The site on this HPt domain-containing protein from a Chloroflexota bacterium poses a problem of mixed chemistry. Its largely helical surface sets methionines, aromatic rings and glycines among charged residues, so a binder must cover nonpolar patches while keeping polar groups paired or solvated.

Target sequence: MYVFNISIRVLDNYILRVGILQSMDDFDVEEWAEMQTKYVTHIISEIPKIKAALNSKDYEGLRIFGHNIKGSGGMYGFDDVTDVGFKMESLAKAEDFNSLEAVVGELETIINAKNCK

Starting nanobody (VHH): QVQLQESGGGLVQAGGSLRLSCAASGYTSSIIAMGWYRQAPGKEREFVAAIANGVSANYADSVKGRFTISRDNAKNTVYLQMNSLKPEDTAVYYCAAAGNNQPYYLYWGQGTQVTVSS

Here is the predicted structure of the unmutated complex.
């Protein structure tokens, strides 16, 4: 269970700040948080494939993945994911293996930090 | 499934204001967030602003304090109010939407040109 139930929202200052009196909007806040979690979880599930693409020098696969997270990170409020996407796409176009290895490590670090249980 | 149509682009002088609109149609019940991206000539497409259903907005640092995103859920429409425009804001502005069934991939509009003259 990732999101606390509604009975603890008095203790959750964020929900109180966005207007607890907007009761119909409580489902939107909870749905949004679940979608952010799905986004993070999806990227985590892709990490083994990204590492495999790196090791096989599949630069086009890395470019496409970088393009996708560059395009989507900001929509979910994760500017650091967007920044990594920029780096990954550019370095894949340049076929820069060593820099790509570092950027894949950076992605893994930031995305694991977002995956709080 | 989801179609996005931008409007409101045009030519404006530096320091001026412009308001963009994006109307969503099709399977709009799947949309959980809408936003704006832009692409200047010779540059990569970059994030501008996004807003989730009834939740906080997110802005790129370059536009904070000048741009405001808002949403009319009844009309499935998002707006971008652009104030204090600068020549570097010149770009094609694209509407984007995130769906609940594929959070990894975004839906895109065709874009609307914004040109800010000195």

All structures are computer models, and effects on binding are predicted from them rather than measured. Numbering is sequential along each chain, and target residues are labelled as such.

Initially, CDR3 lies against target Y39, H42, N68 and Y76, while A33, A50 and L106 surround target M75. Framework residues Y37 and F47 cover target G71 and G74. Each variant is made from, and compared with, the best design so far, called the incumbent.

## Variant 1: A50→V

A50 in CDR2 rests against target M75. Enlarging it to valine leaves predicted stability essentially unchanged, and the mutation is not kept. Valine also reaches target W32, but losses elsewhere, including the N58 hydrogen bond to the target G74 backbone, may offset this.

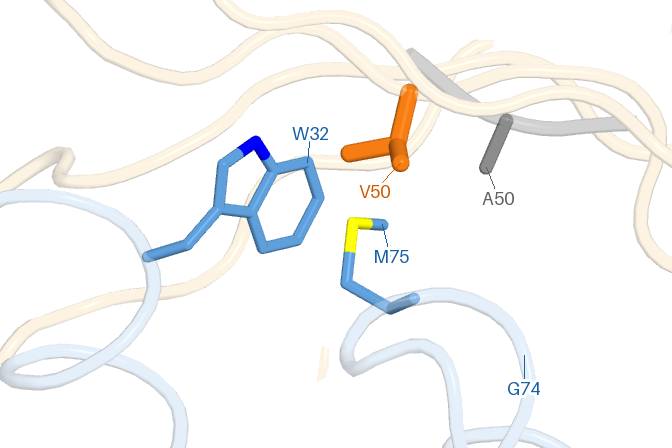
A50→V beside target W32, G74 and M75, with the old side chain gray, the new one orange and target residues blue. Only one of the repeated predictions is pictured each time, with dashes for its possible hydrogen bonds; the text counts only contacts that most of the models share.

## Variant 2: V55→G, N58→Y, L106→Y

In CDR2, V55 grazes target D28 and N58 hydrogen-bonds to the target G74 backbone; in CDR3, L106 contacts target S72 and M75. The mutations are predicted to destabilize the complex severely. No reliable binding pose emerges, so contacts cannot explain why.

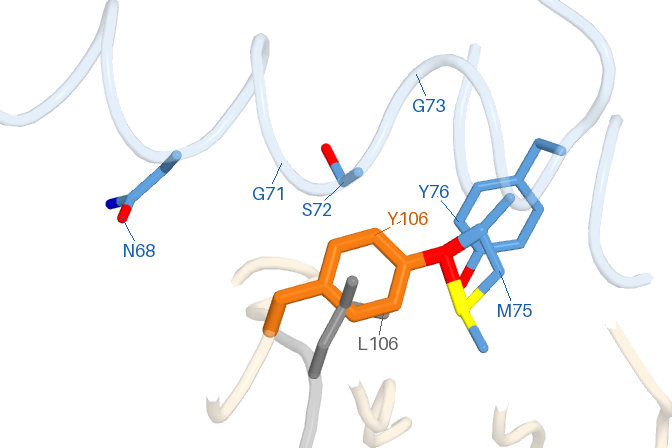
L106→Y with target S72, M75 and Y76.

## Variant 3: G35→S, A97→P, L106→I

G35 in CDR1 and A97 in CDR3 lie at the edge of target M75, which L106 contacts directly. A large destabilization is predicted, and the binder cannot be placed with confidence. Proline might distort the base of CDR3, but its effect is not isolated.

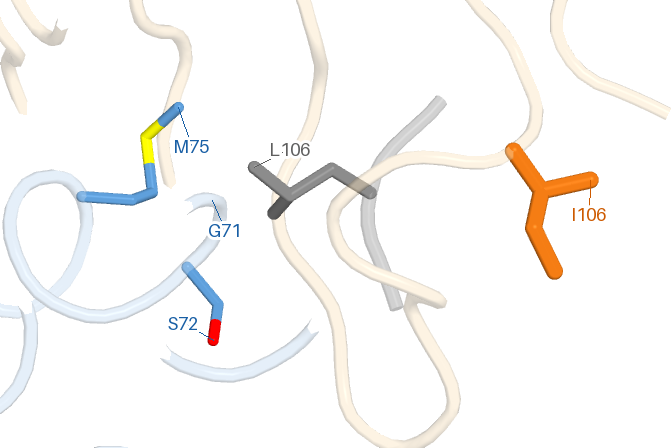
L106→I, overlaid on the earlier pose, with target G71, S72 and M75.

## Variant 4: I32→L, N100→D, P103→T

I32 in CDR1 touches target M35 and Y76. In CDR3, N100 skims target K38, while P103 meets target Y76 through packing and a backbone hydrogen bond. This variant is predicted to destabilize the complex. L32 retains only target M35, and neither D100 nor T103 holds a contact, suggesting that releasing target Y76 is costly.

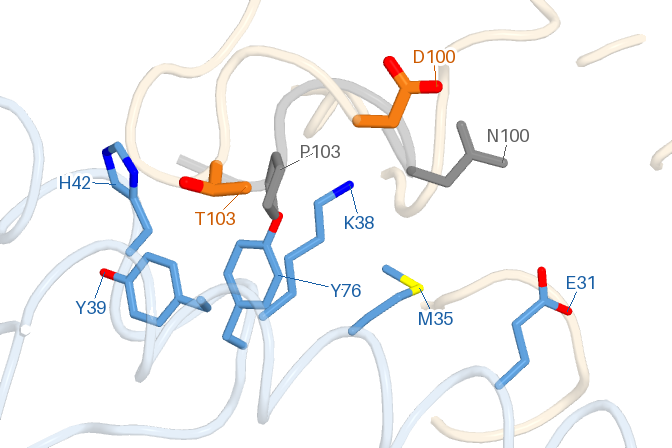
P103→T and N100→D near target K38, Y39, H42 and Y76.

## Variant 5: G35→F, P103→W

Aromatic residues replace G35, which brushes target M75, and P103, which sits against target Y76. Together they are predicted to destabilize the complex greatly. Crowding is plausible, although there is no dependable pose to confirm it.

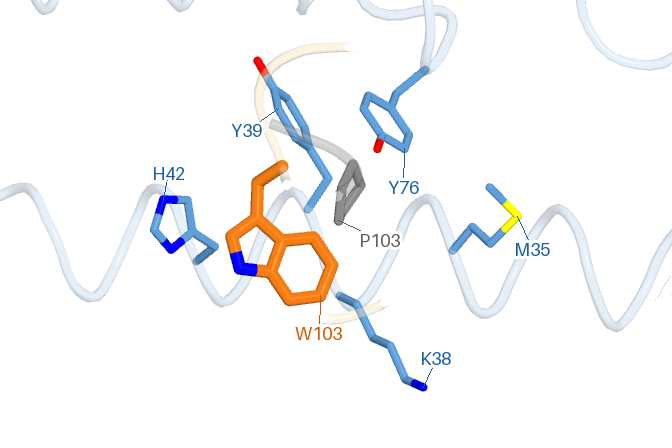
P103→W with target Y39, H42 and Y76.

## Variant 6: L106→I

L106, lying against target S72 and M75, now changes alone. The modelled complex is destabilized. Isoleucine keeps target M75 but loses S72, while neighbouring Y104 and Y105 lose target F65 and N68, respectively. Branching closer to the backbone probably alters how CDR3 seats.

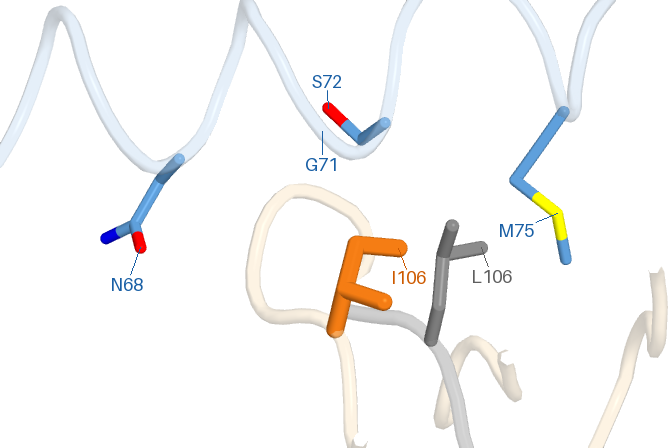
L106→I beside target N68, S72 and M75.

## Variant 7: Y105→P

Y105 in CDR3 leans on target N68. Proline here is predicted to stabilize the complex substantially, and this variant becomes the incumbent. P105 only grazes target N68, but F47 gains target M75, A33 shifts to target M35, and the N53 backbone bonds to target E31. Proline restricts backbone rotation, so the benefit may come from loop shape.

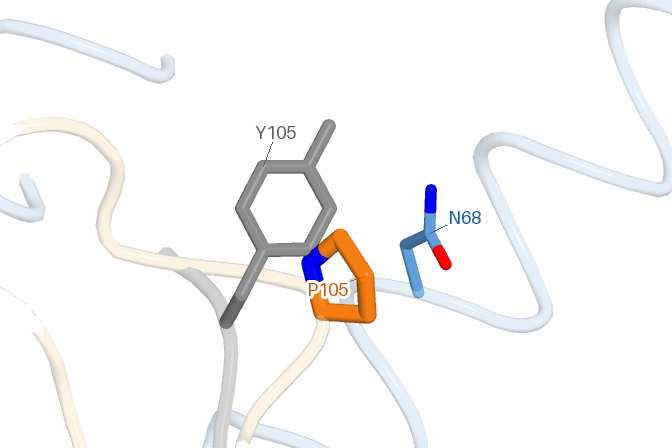
Y105→P next to target N68.

## Variant 8: I32→L, S56→A

I32 now contacts target M35; S56 in CDR2 touches target D28 and W32 and hydrogen-bonds to the former's backbone. Predicted stability hardly moves, and the incumbent stays. Both replacements preserve the packing, suggesting that the lost serine hydrogen bond contributes little.

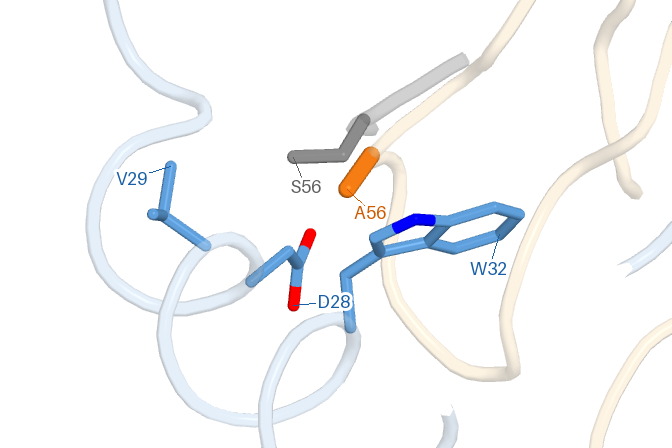
S56→A with target D28, V29 and W32.

## Variant 9: A50→S, A96→L

A50 abuts target M75, which A96 in CDR3 only just reaches. The pair is predicted to destabilize the complex sharply, leaving no trustworthy pose. A hydroxyl beside methionine or extra bulk at the loop base could be responsible.

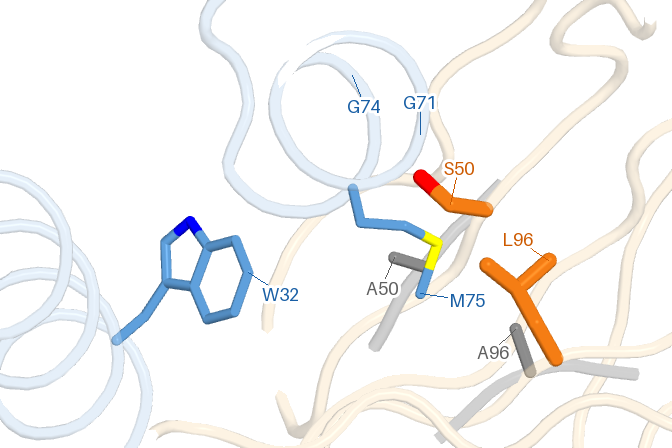
A50→S and A96→L near target W32, G74 and M75.

## Variant 10: G54→T, A97→V, P105→R

The G54 backbone in CDR2 bonds to target E31, while A97 and P105 lightly touch target M75 and N68, respectively. Destabilization is predicted. R105 settles against target N68, but positions 53 and 54 lose their backbone bonds to target E31, and P103 no longer packs against target Y76. These losses apparently outweigh the new contacts.

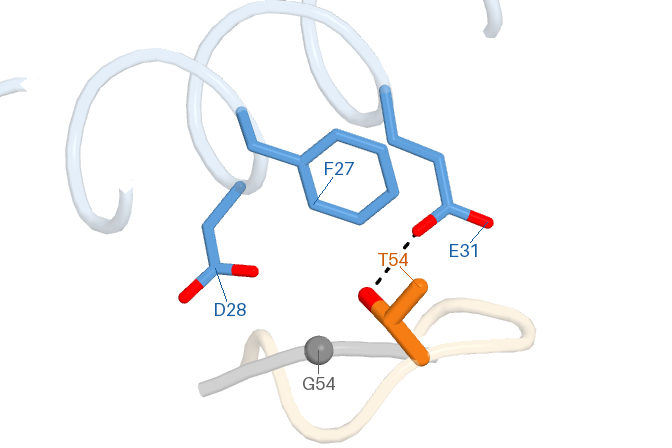
G54→T beside target F27, D28 and E31.

## Variant 11: N53→K, G54→N, Y104→R

N53 and G54 hydrogen-bond to target E31, and Y104 nestles among target Y39, H42, N68 and I69. Replacing all three is predicted to destabilize the complex strongly. The binder shifts, and although K53 forms a salt bridge with target E31, N54 and R104 find no steady partner. Lost aromatic packing is a likely contributor.

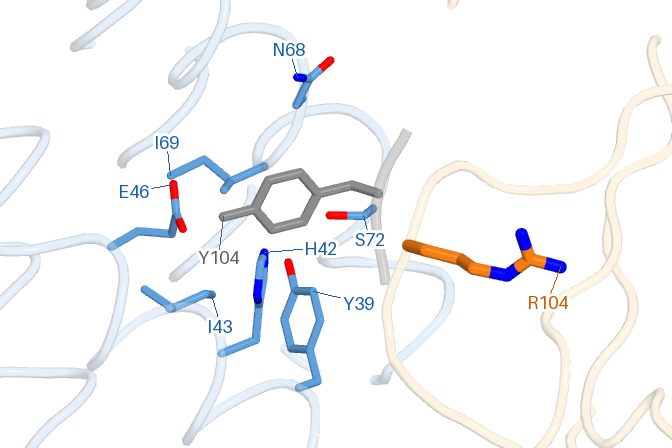
Y104→R with target Y39, H42, N68 and I69.

## Variant 12: V55→R, P103→Q, P105→S

V55 makes a backbone hydrogen bond to target D28, P103 contacts target Y39, H42 and Y76, and P105 brushes target N68. The computed result is a large destabilization. All three replacements make only marginal contact, and the N53 and G54 backbones release target E31. Removing both prolines may loosen CDR3.

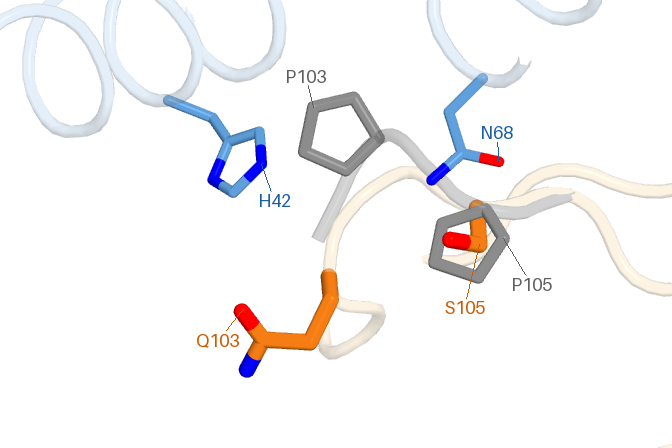
P103→Q and P105→S near target H42 and N68, with the old binder overlaid on the new pose.

## Variant 13: L106→W

Tryptophan replaces the leucine that meets target S72 and M75. This mutation alone is predicted to destabilize the complex severely. W106 has no lasting contact, the binder shifts, and Y37 loses a hydrogen bond to the target M75 backbone. Taken with isoleucine, this suggests a space suited to leucine's size and shape.

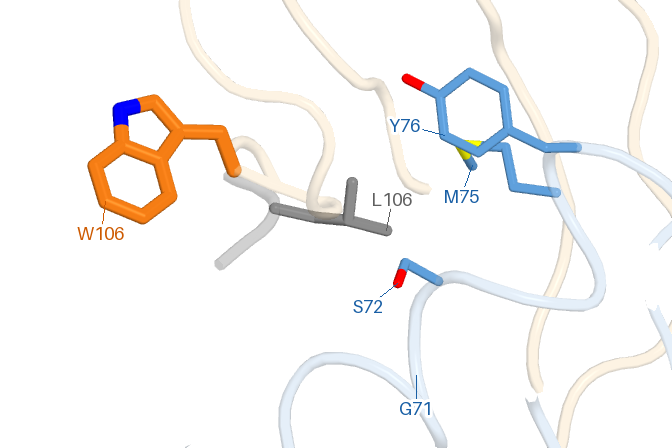
L106→W with target G71, S72, M75 and Y76.

## Variant 14: A50→G, N53→Y, A98→F

A50 contacts target M75, N53 bonds to target E31, and A98 in CDR3 skims target M75 and Y76. In the prediction, the complex is greatly destabilized. F98 presses against both of those residues, but G50 nearly loses target M75 and Y53 moves to target D28. The added bulk may drive the accompanying shift in pose.

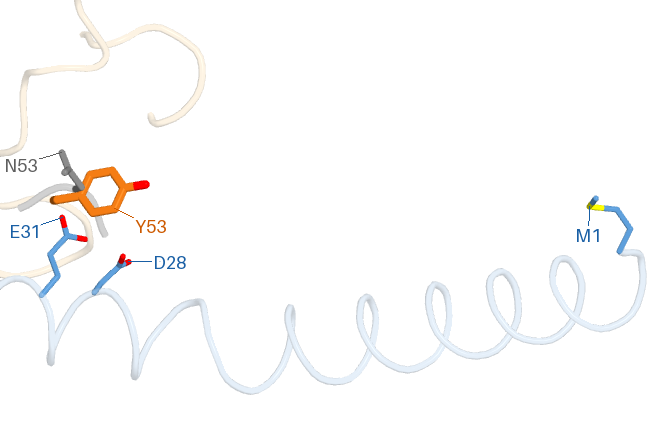
N53→Y near target D28 and E31.

## Variant 15: I32→L, A52→G, N100→E

I32 touches target M35, A52 in CDR2 touches target E31 and W32, and N100 has no steady partner. The combination is predicted to stabilize the complex and is carried forward. L32 keeps target M35, the E100 backbone bonds to target K38, and S56 gains a bond to target D28. G52 makes little contact, and the N53 and G54 backbones release target E31. Placing an acid near lysine may help, but no mutation can be credited alone.

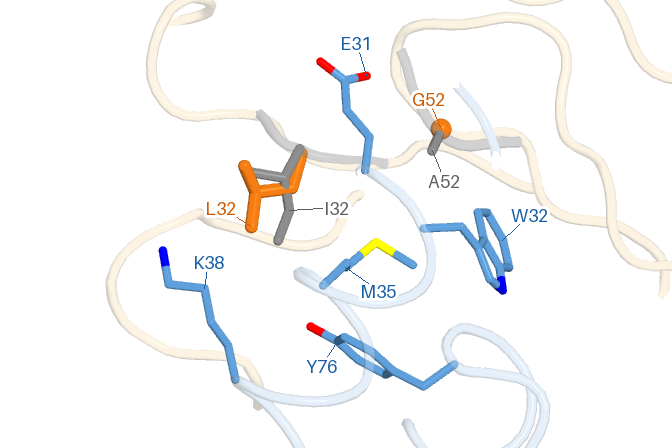
I32→L and A52→G with target E31, W32, M35 and K38.

## Variant 16: G35→F, A96→I, P103→Y

G35 and A96 border target M75, while P103 lies against target Y39, H42 and Y76. These mutations are expected to destabilize the complex. The binder adopts a different pose, with F35 on target V18 and G19 and Y103 on target L11 and I15. The larger residues probably fit the original interface poorly.

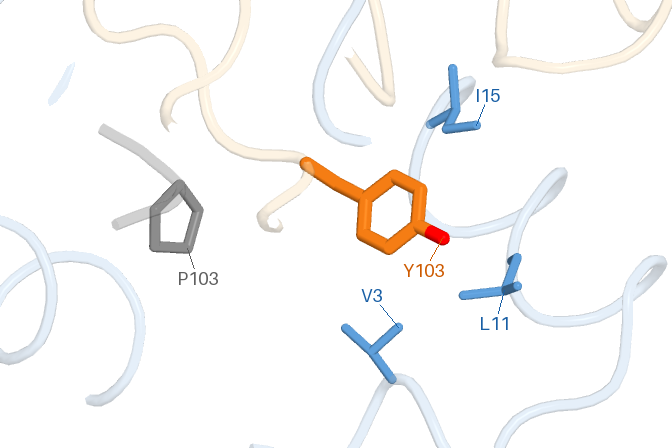
P103→Y near target V3, L11 and I15, with the old binder overlaid on the new pose.

## Variant 17: G54→R, S56→A

G54 now grazes target D28 and E31, while S56 hydrogen-bonds to target D28 and touches target W32. Predicted to stabilize the complex, this pair becomes part of the incumbent. The backbones of N53, R54 and A56 all bond to target E31, and L32 trades target M35 for target K38 and Y76. CDR2 appears to settle around the glutamate, though neither mutation is tested separately.

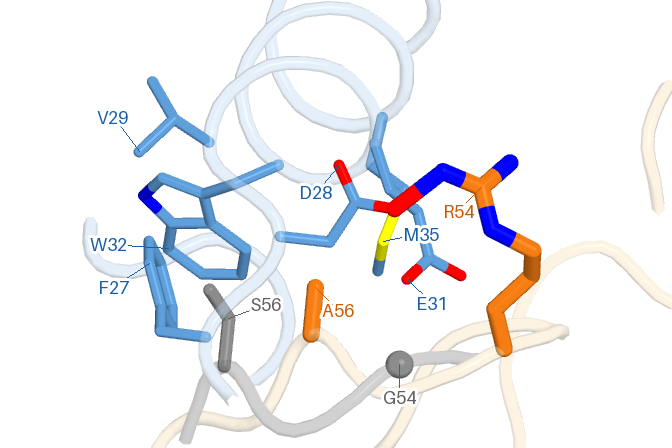
S56→A and G54→R beside target D28, E31 and W32.

## Variant 18: R54→K

R54 lies against target E31 and bonds to it through the backbone. Lysine makes no appreciable difference to predicted stability, so arginine stays. K54 reproduces both interactions, suggesting that arginine's guanidinium group is not specifically needed.

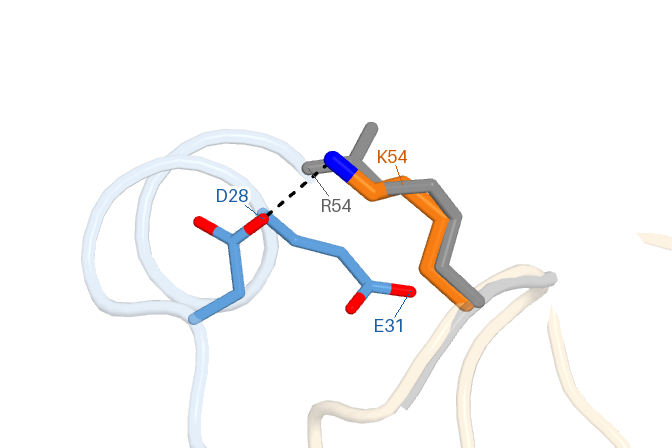
R54→K with target D28 and E31.

## Variant 19: A50→P, R54→Y

A50 rests on target M75, and R54 engages target E31. The variant is predicted to destabilize the complex substantially. In a shifted pose, P50 leaves target M75, Y54 meets target D28, and residues 53–56 lose their backbone bonds to target E31. Either mutation could have displaced CDR2.

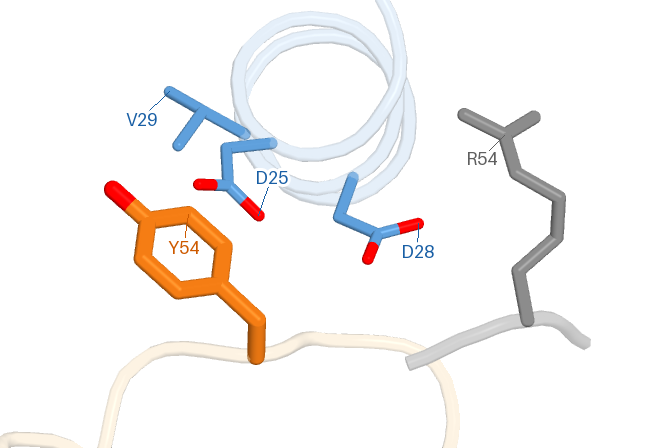
R54→Y near target D25, D28 and V29, with the old binder overlaid on the new pose.

## The resulting interface

Variant 17 is the best design overall, with a complex predicted to be far more stable than the starting one. It carries I32→L, A52→G, G54→R, S56→A, N100→E and Y105→P.

Final sequence: QVQLQESGGGLVQAGGSLRLSCAASGYTSSILAMGWYRQAPGKEREFVAAIGNRVAANYADSVKGRFTISRDNAKNTVYLQMNSLKPEDTAVYYCAAAGENQPYPLYWGQGTQVTVSS

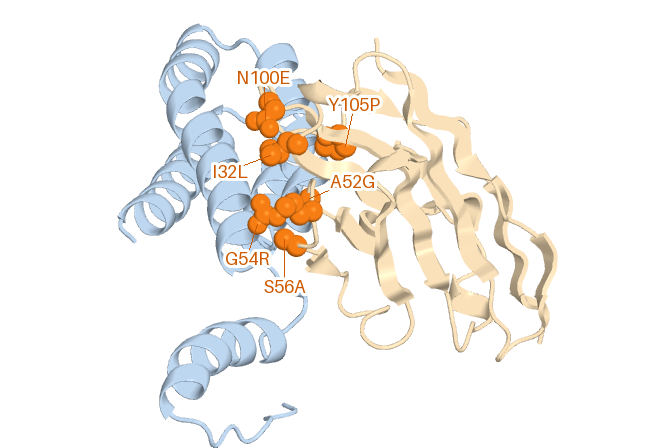
The final complex, with the target pale blue, the binder pale orange and side chains that differ from the start as orange spheres.

The predictions favor a closely fitted CDR3: P103 against target Y39, H42 and Y76, an aromatic Y104 between target Y39, H42 and N68, proline at 105 and leucine at 106. Single mutations support the last two most directly. Framework Y37 and F47 cover target G71 and G74, and small nonpolar A50 and A98 flank target M75.

At the polar margins, the models favor backbone hydrogen bonds from residues 53–56 to target E31, with arginine or lysine at 54 and alanine at 56. Acidic E44 and E100 form salt bridges with target K70 and K38. The predictions disfavor combinations that enlarge positions 35 or 96–98 or replace P103 or Y104, and added contacts appear to offer little when they pull the binder out of this pose.